Designing a minibinder against a Lactiplantibacillus plantarum glycosyltransferase

The site on this family 2 glycosyltransferase poses a mixed chemical problem. A strand edge offers backbone hydrogen bonds, while the surface around it combines nonpolar side chains with polar and charged ones. An 80-residue binder has to cover the nonpolar parts without stranding polar groups that would otherwise bond to water. The structures and binding effects described here all come from computation, and none is an experimental finding.

Target sequence: MQVQVSVIVAAYNEEHWLRRCLTSLKKQTLAALEVIIVDDGSTDGTAAICDQYCERWPHLFRVIHQRNQGQGPARNAGITAAHGRYLGFVDADDWVEPTMYATLAATAENVFRIFSRVFAGRLRTCLESFQEYSQEG

Starting binder: MKNWKIEVIDVEKEGENYKVKLRMTNKKTGRKYPVDVYVLPDGRPKIVLYSTTNAGVSEEEAIEEAERIAKEAVEAYKKQ

Structure prediction before any mutation:
Amino acid sequence: MQVQVSVIVAAYNEEHWLRRCLTSLKKQTLAALEVIIVDDGSTDGTAAICDQYCERWPHLFRVIHQRNQGQGPARNAGITAAHGRYLGFVDADDWVEPTMYATLAATAENVFRIFSRVFAGRLRTCLESFQEYSQEG
Amino acid sequence: MKNWKIEVIDVEKEGENYKVKLRMTNKKTGRKYPVDVYVLPDGRPKIVLYSTTNAGVSEEEAIEEAERIAKEAVEAYKKQ
């Protein structure tokens, strides 16, 4: 399945909130979603929670366990592993509504569908006319 | 491109990736949207979708131009 959005969750000692975060991502209505959890050297139950979600939903969640390096490097590790064209970032102590990424991705891709390669010839003609108008204005 | 003004605000190397901050202005409405693009070492761009919406930037033409400008900004940054 082609991944459209990669959601990066950097987690460090978030055992109290992480399940809520990951469950909200599991409930996303967007099918072409992956979630990359970066466990940044947690010393509490965070690592075990990450492993549980990856075992239960292996087609949705991936986890990277690393030595503690801070949020920036942890996010960067997730970005490097990401397969999606688009990135989402969700804090490990937060949650998102079920339609968030479906809505955001549809907005970003809605223009793409209208101007898809299937309509490339017609689209090019429209864009050329539009460009001429803008140059005069 | 014709409906959008795209400005490179900043380029920062983050590990092996580059973060490019763009400001995209809708010429019809005057509205400005922050757009962040990560560019990987192999040149692939990835546009950030924030929890706060940047839904105003929806045209494929504008998205492709933003990706192109981010890649070019990274190449210029590398040559400094």

Each trial alters the incumbent, meaning the best design so far, and is compared with it. Substituted residues always belong to the binder, and the residues they contact belong to the target.

1. Is the binder worse after Tyr38 to Leu and Ile63 to Asp? Tyr38, on the third strand, lies against target Ile79, Leu87 and Phe89, and Ile63, in the second helix, meets Ala108. Prediction: Yes, it binds worse. No reliable binding arrangement emerges. Losing a broad ring and putting a charge beside a methyl group could each be costly.

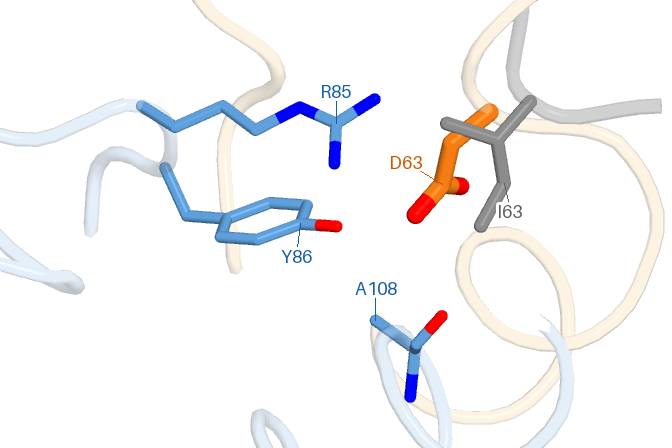
Ile63 to Asp, overlaid on the earlier pose near target Arg85, Tyr86 and Ala108, with the old side chain gray, the new one orange and target residues blue. Here and below, any dashes link polar atoms that lie close in one sampled model; the text counts only contacts that most of the models share.

2. Does the variant with Tyr50 to Val and Ser58 to Thr show enhanced affinity? Tyr50, in the first helix, grazes target Met100 and Leu104. Ser58, in a loop, rests on Thr107 and makes a backbone hydrogen bond with Val111. Prediction: Yes, enhanced, and this becomes the incumbent. Val50 skims Leu104 and Thr58 stays on Thr107, but the binder moves and its Val111 contacts disappear. The contacts do not explain the gain.

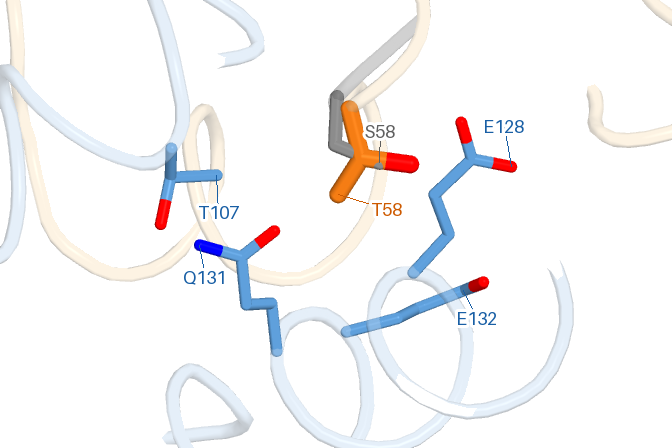
Ser58 to Thr in the new pose, near target Thr107, Glu128, Gln131 and Glu132.

3. Do Asn17 to Ser and Asn54 to Lys lose or gain affinity? Asn17, on the second strand, hydrogen-bonds to target Asn76 and Thr80. Asn54, in the first helix, bonds to the Leu104 backbone and leans on Leu104 and Thr107. Prediction: The variant loses affinity. In a shifted pose, Ser17 only brushes Ile79, and Lys54 lies along Thr103 and Leu104. The missing hydrogen bonds are a likely cause, with serine probably too short to replace the amide.

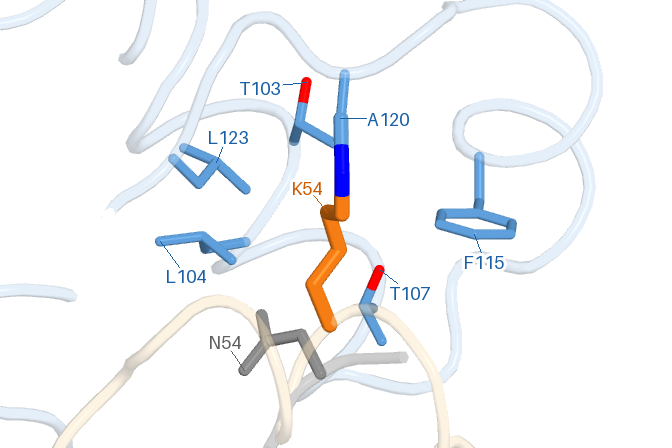
Asn54 to Lys in the new pose, with target Thr103, Leu104 and Thr107 among its neighbors.

4. If Glu14 to Asp and Tyr38 to Phe are made, does binding suffer? Glu14, on the first strand, bonds through its backbone to target Asn76, and Tyr38 covers Ile79, Leu87 and Phe89. Prediction: No, it holds about steady, and the incumbent stays. Phe38 covers the same patch, suggesting that the hydroxyl is dispensable. Asp14 adds a bond to Asn76, while binder Asn17 loses its bond to Thr80 as the pose adjusts.

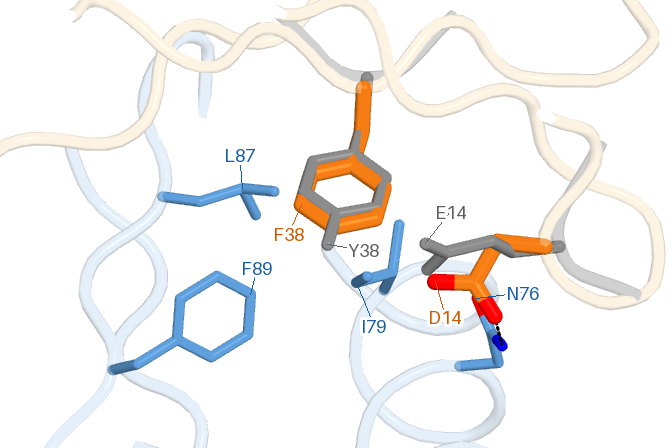
Tyr38 to Phe and Glu14 to Asp, with target Asn76, Ile79, Leu87 and Phe89.

5. Are Lys46 to Glu and Asn54 to Ser a gain or a loss? Lys46, on the fourth strand, lies along target Ala82, Arg85 and Leu87 and bonds to the Gly84 backbone. Asn54 bonds to the Leu104 backbone. Prediction: A large loss. The model cannot place this variant with confidence. Lysine can donate hydrogen bonds to backbone carbonyls and glutamate cannot, which may explain it, although Ser54 could contribute.

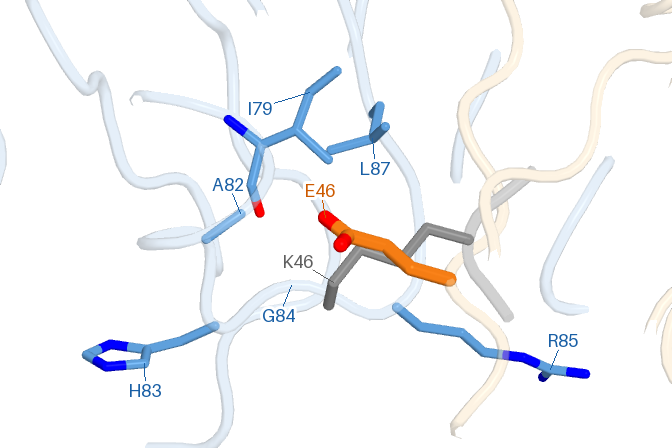
Lys46 to Glu, overlaid on the earlier pose near target Ala82, Gly84, Arg85 and Leu87.

6. Should we expect Arg31 to Leu and Tyr38 to Val to boost binding? Both sit on the third strand, Arg31 without a lasting target contact and Tyr38 on the nonpolar patch. Prediction: No, expect a decline. Leu31 remains unengaged, and Val38 reaches target Ile79 and Leu87 but misses Phe89. The binder also moves, breaking the bond from its Asn17 to Thr80. Valine is probably too small to stand in for a ring.

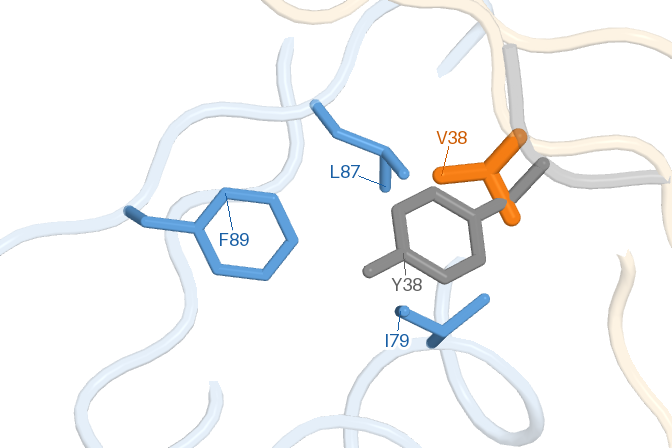
Tyr38 to Val, with target Ile79, Leu87 and Phe89.

7. Is the binder worse after Pro45 to Asp and Gly56 to Tyr? Pro45, on the fourth strand, grazes target Arg85, and the loop residue Gly56 has no regular partner. Prediction: Yes, it binds worse. Asp45 forms no salt bridge with Arg85, and Tyr56 finds no steady contact. The contacts leave the loss unexplained, though replacing proline and glycine may disturb the binder's backbone shape.

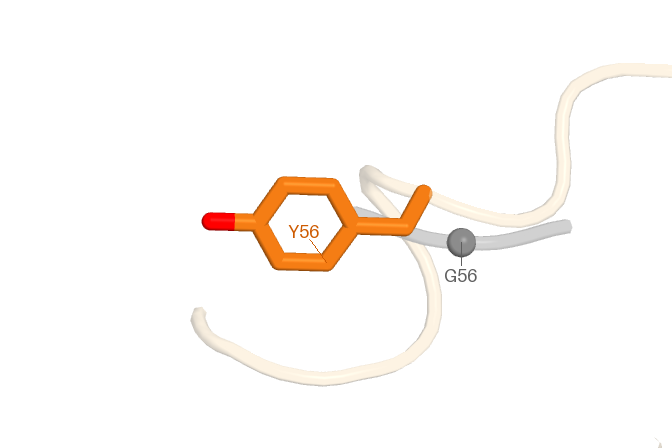
Gly56 to Tyr in the new pose, with no target residue close enough to draw.

8. Does the variant with Asn17 to Ser and Ala55 to Lys show enhanced affinity? Asn17 bonds to target Asn76 and Thr80, while Ala55, in the first helix, has no stable contact. Prediction: No, diminished. Lys55 reaches Ser134 in a shifted pose, and Ser17 again gives up the hydrogen bonds. The resemblance to trial 3 points toward position 17.

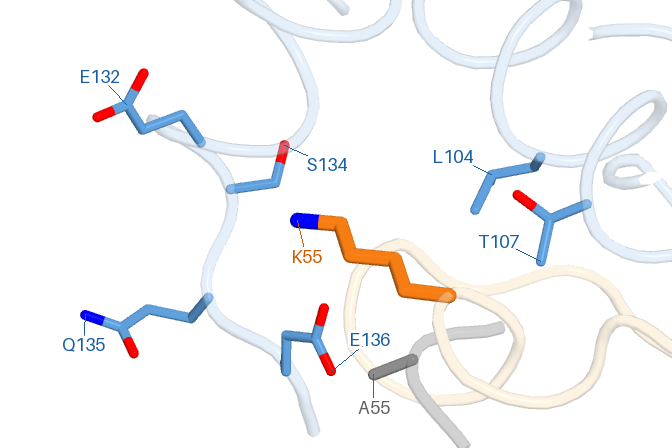
Ala55 to Lys, with target Leu104, Thr107 and Ser134 among the surrounding residues.

9. Do Gly15 to Tyr and Thr53 to Val lose or gain affinity? Gly15, in a loop, just brushes target Asn76, and Thr53, in the first helix, has no consistent partner. Prediction: The variant gains greatly and becomes the incumbent. Tyr15 spreads over Gly72, Pro73 and Asn76, and Val53 nestles against Leu104 and Thr107. As the binder resettles, its Ile47 gains a backbone bond with Arg85 and its Glu16 bonds to Thr80, though some packing elsewhere lapses. A flat ring suits exposed glycine and proline, and a methyl suits leucine better than a hydroxyl does, so either substitution or both may be responsible.

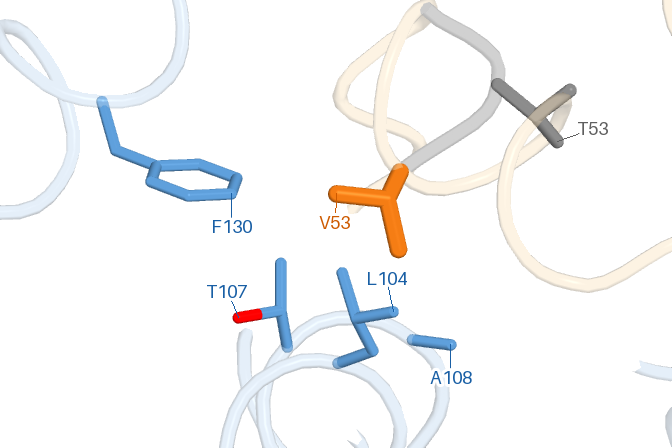
Thr53 to Val in the new pose, with target Leu104, Thr107, Ala108 and Phe130.

10. If Glu14 to Ser, Glu16 to Asp and Leu49 to Ile are made, does binding suffer? Glu14 and the loop residue Glu16 bond to target Asn76 and Thr80, respectively. Leu49, in the first helix, sits among Val5, Tyr86, Tyr101 and Leu104 and shares a backbone bond with Leu87. Prediction: Yes, binding suffers. Ser14 and Asp16 merely skim Asn76. Ile49 keeps the backbone bond but loses Val5 and Tyr101. Both poorer packing and lost hydrogen bonds plausibly contribute.

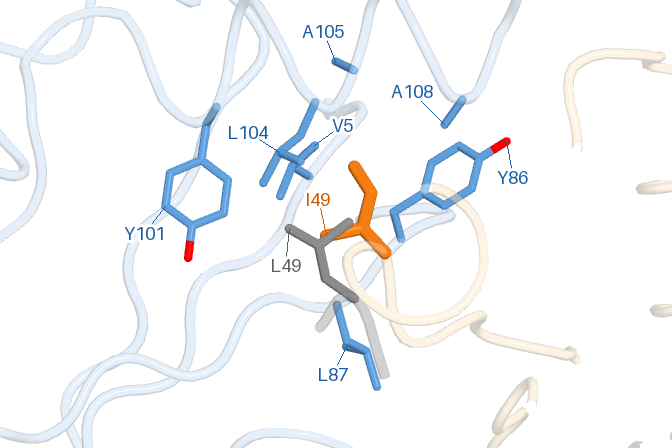
Leu49 to Ile, with target Val5, Tyr86, Leu87, Tyr101 and Leu104 among those drawn.

11. Are Lys46 to Pro and Asn54 to Gln a gain or a loss? Lys46 now bonds to the backbones of target Ala82 and Gly84 and rests on Ala82 and Leu87. Asn54 no longer has a steady contact. Prediction: A large loss. The binder docks differently, with Pro46 grazing Phe112 and Gln54 bonding to Asp91 and Asp94. Proline lacks lysine's amino group and fits strands poorly, which probably undermines the earlier arrangement.

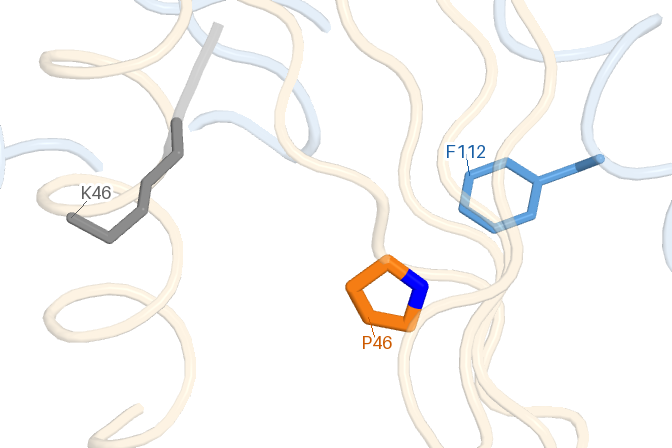
Lys46 to Pro in the new pose, near target Phe112.

12. Should we expect Pro45 to Thr and Lys46 to Pro to boost binding? Pro45 lightly touches target Arg85, while Lys46 bonds to the loop at Ala82 and Gly84. Prediction: No, expect a steep decline. Thr45 stays marginal, and Pro46 retains only Leu87. Binder Arg44 picks up bonds to the Thr80 and Ala82 backbones, but these apparently cannot offset the lysine's lost bonds and the loosening at binder Glu14 and Tyr15.

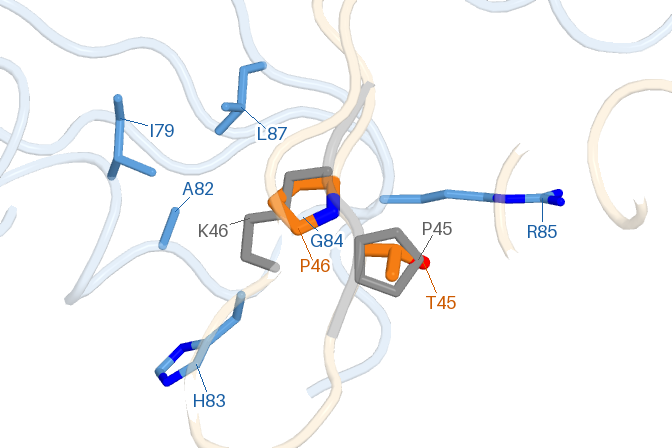
Lys46 to Pro and Pro45 to Thr, with target Ile79, Ala82, His83, Gly84, Arg85 and Leu87.

13. Is the binder worse after Pro34 to Ile and Lys46 to Pro? Pro34, on the third strand, has no regular target contact, whereas Lys46 holds the Ala82 and Gly84 backbones. Prediction: Yes, it binds worse. The binder takes up another pose, with Pro46 against Tyr86 and Ile34 still unengaged. Lysine's removal is the common thread with the two preceding trials and the likelier cause.

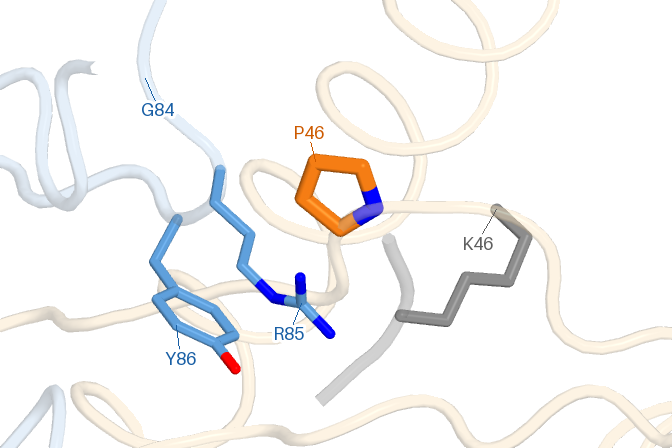
Lys46 to Pro in the new pose, near target Gly84, Arg85 and Tyr86.

14. Does the variant with Leu40 to Lys and Val53 to Tyr show enhanced affinity? Leu40, on the third strand, brushes target Ile79 and Thr80, and Val53 fits against Leu104 and Thr107. Prediction: No, greatly diminished. Lys40 bonds to the Thr80 and Ala82 backbones, but Tyr53 has no lasting contact. The binder shifts, its Lys46 releasing Ala82 and its Ile47 releasing Arg85. Tyrosine may be too bulky here, and the two lysines may compete for one loop.

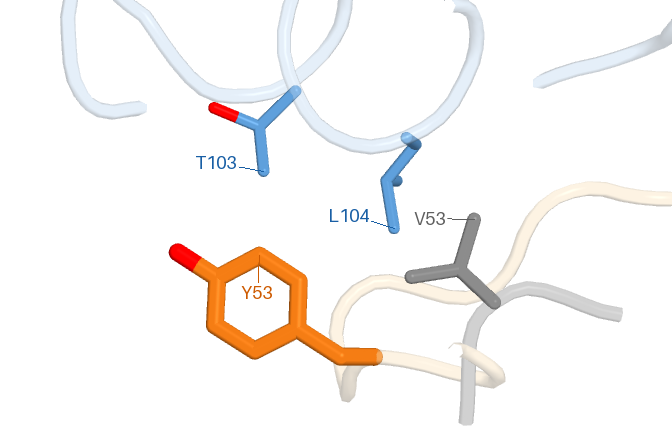
Val53 to Tyr in the new pose, near target Thr103 and Leu104.

15. Do Tyr38 to Met and Lys46 to Val lose or gain affinity? Tyr38 lies on target Ile79 and Leu87, and Lys46 touches Leu87 while bonding to the adjacent loop. Prediction: The variant loses heavily. No dependable complex emerges. Both replacements are nonpolar, but methionine has no ring and valine has no side-chain hydrogen-bond donor, so hydrophobicity alone seems insufficient.

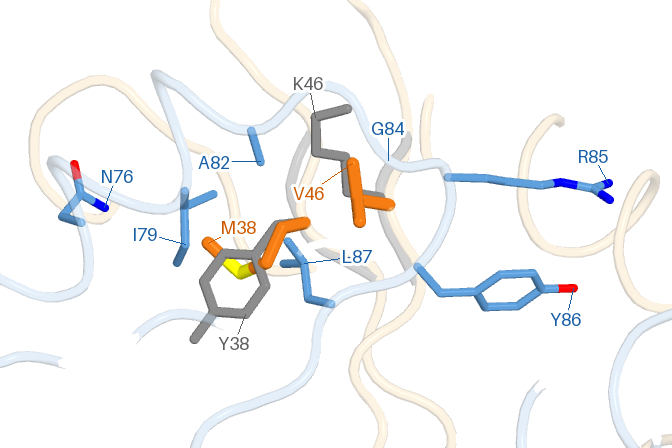
Lys46 to Val and Tyr38 to Met, overlaid on the earlier pose near target Ile79, Ala82, Gly84 and Leu87.

16. If Lys46 to Pro, Thr52 to Leu and Asn54 to Gln are made, does binding suffer? Lys46 bonds to target Ala82 and Gly84. In the first helix, Thr52 grazes Tyr86 and Asn54 is unengaged. Prediction: Yes, binding suffers severely. The binder's placement is too uncertain to assign contacts. The other two substitutions fare as badly in trial 11, so this says little about Leu52.

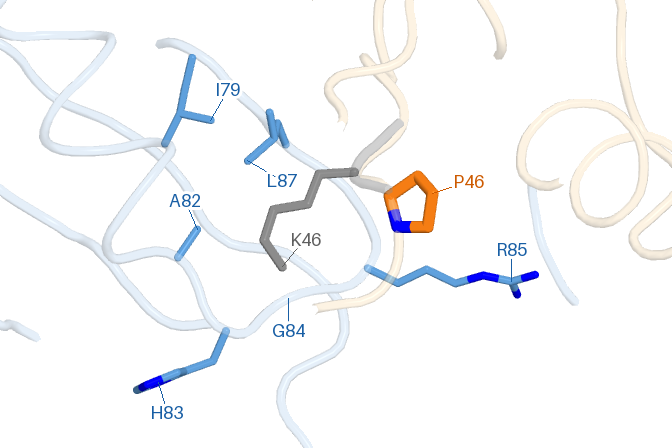
Lys46 to Pro, overlaid on the earlier pose near target Ala82, Gly84 and Leu87.

17. Are Lys5 to Glu, Ile9 to Leu and Thr52 to Leu a gain or a loss? Lys5 and Ile9, on the first strand, have no steady target contacts, and Thr52 only skims target Tyr86. Prediction: A gain, and this becomes the incumbent. Leu52 settles against Tyr86, while Glu5 and Leu9 remain unengaged. Binder Asn17 adds a bond to the Asn76 backbone, Tyr38 regains Phe89 and Leu40 meets Thr80, though Leu49 loses Tyr101. Leucine covering an aromatic ring is the most direct explanation, but it is not tested alone.

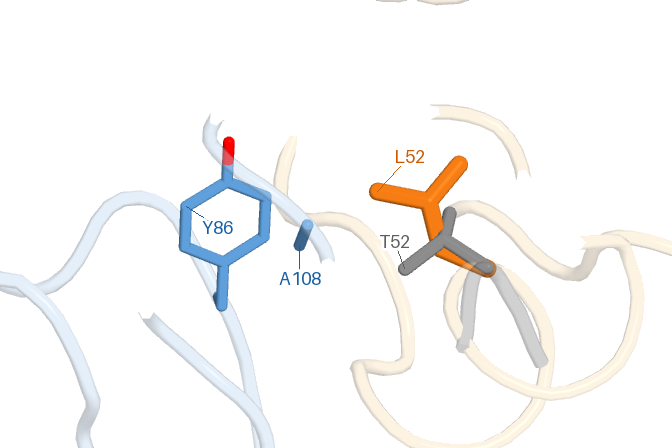
Thr52 to Leu, with target Tyr86 and Ala108.

18. Should we expect Tyr15 to Val and Leu49 to Arg to boost binding? Tyr15 covers target Gly72, Pro73 and Asn76, and Leu49 sits among Val5, Tyr86 and Leu104. Prediction: No, expect a decline. In a shifted pose, Val15 keeps only Asn76. Arg49 reaches Tyr101 and bonds to Thr103 and the Met100 backbone, but leaves Tyr86. Those bonds probably cannot repay the lost ring and the cost of putting a charge in a nonpolar pocket.

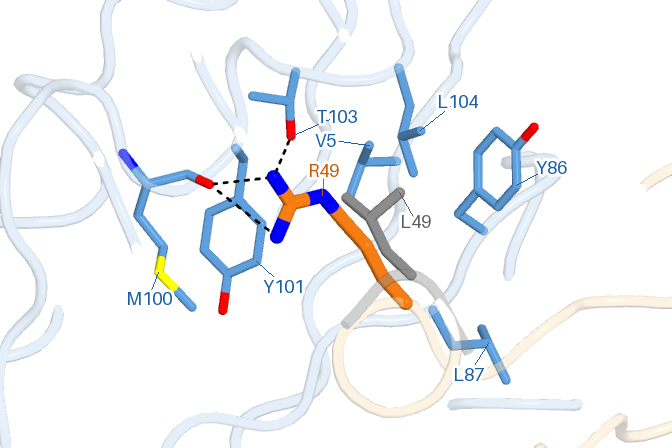
Leu49 to Arg, with target Val5, Tyr86, Leu87, Met100, Tyr101, Thr103 and Leu104.

19. Is the binder worse after Glu16 to Gln and Asn17 to Gln? Glu16 now bonds through its backbone to target Asn76, and Asn17 bonds to Thr80 and to both the backbone and side chain of Asn76. Prediction: Yes, it binds worse. Gln17 keeps the other bonds and touches Ile79, but loses the bond to the Asn76 side chain. Gln16 makes only glancing contact, and binder Glu14 also releases Asn76. The longer amide at position 17 may put this network out of alignment.

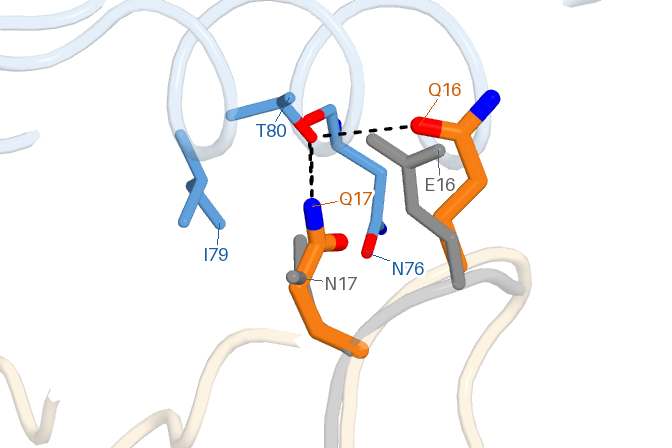
Asn17 to Gln and Glu16 to Gln, with target Asn76, Ile79 and Thr80.

The best design overall comes from trial 17. It carries Tyr50 to Val, Ser58 to Thr, Gly15 to Tyr, Thr53 to Val, Lys5 to Glu, Ile9 to Leu and Thr52 to Leu. It is predicted to bind far better than the starting binder, with a confidently modelled interface.

Final binder: MKNWEIEVLDVEKEYENYKVKLRMTNKKTGRKYPVDVYVLPDGRPKIVLVSLVNAGVTEEEAIEEAERIAKEAVEAYKKQ

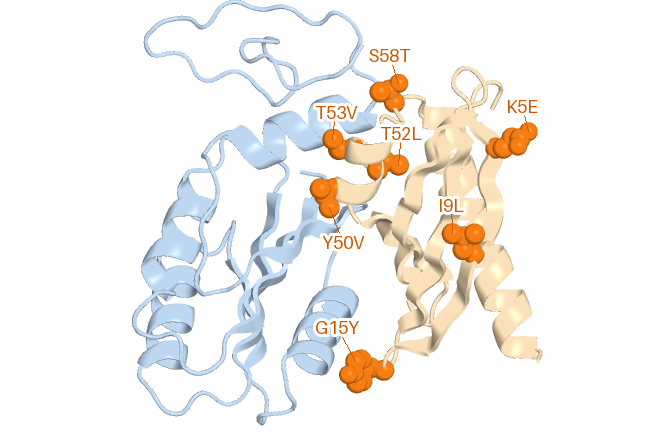
The final complex, with the target pale blue, the binder pale orange and side chains that differ from the start as orange spheres.

What does this target want from a binder? Since every trial changes several residues, individual preferences remain inferences. The predictions favor backbone pairing of binder Ile47 and Leu49 with the target edge at Arg85 and Leu87, next to Lys46, whose long side chain donates hydrogen bonds to the Ala82 and Gly84 backbones. On one flank they favor aliphatic side chains: Leu49 among target Val5, Tyr86 and Leu104, Leu52 on Tyr86, and a compact Val53 against Leu104 and Thr107. On the other they favor aromatic rings, with tyrosine or phenylalanine at binder position 38 over target Ile79, Leu87 and Phe89, and Tyr15 over Gly72 and Pro73. Binder Asn17 appears to be the length that suits target Asn76 and Thr80. Binder Glu60 and Glu67 form salt bridges with target Arg85, though neither is varied.

The predictions disfavor replacing binder Lys46 with glutamate, valine or proline, removing the ring at 15 or 38, and shortening or lengthening Asn17. They also disfavor isoleucine or arginine at 49 and a bulky ring at 53. Added hydrogen bonds bring no predicted advantage in variants that give up these core contacts.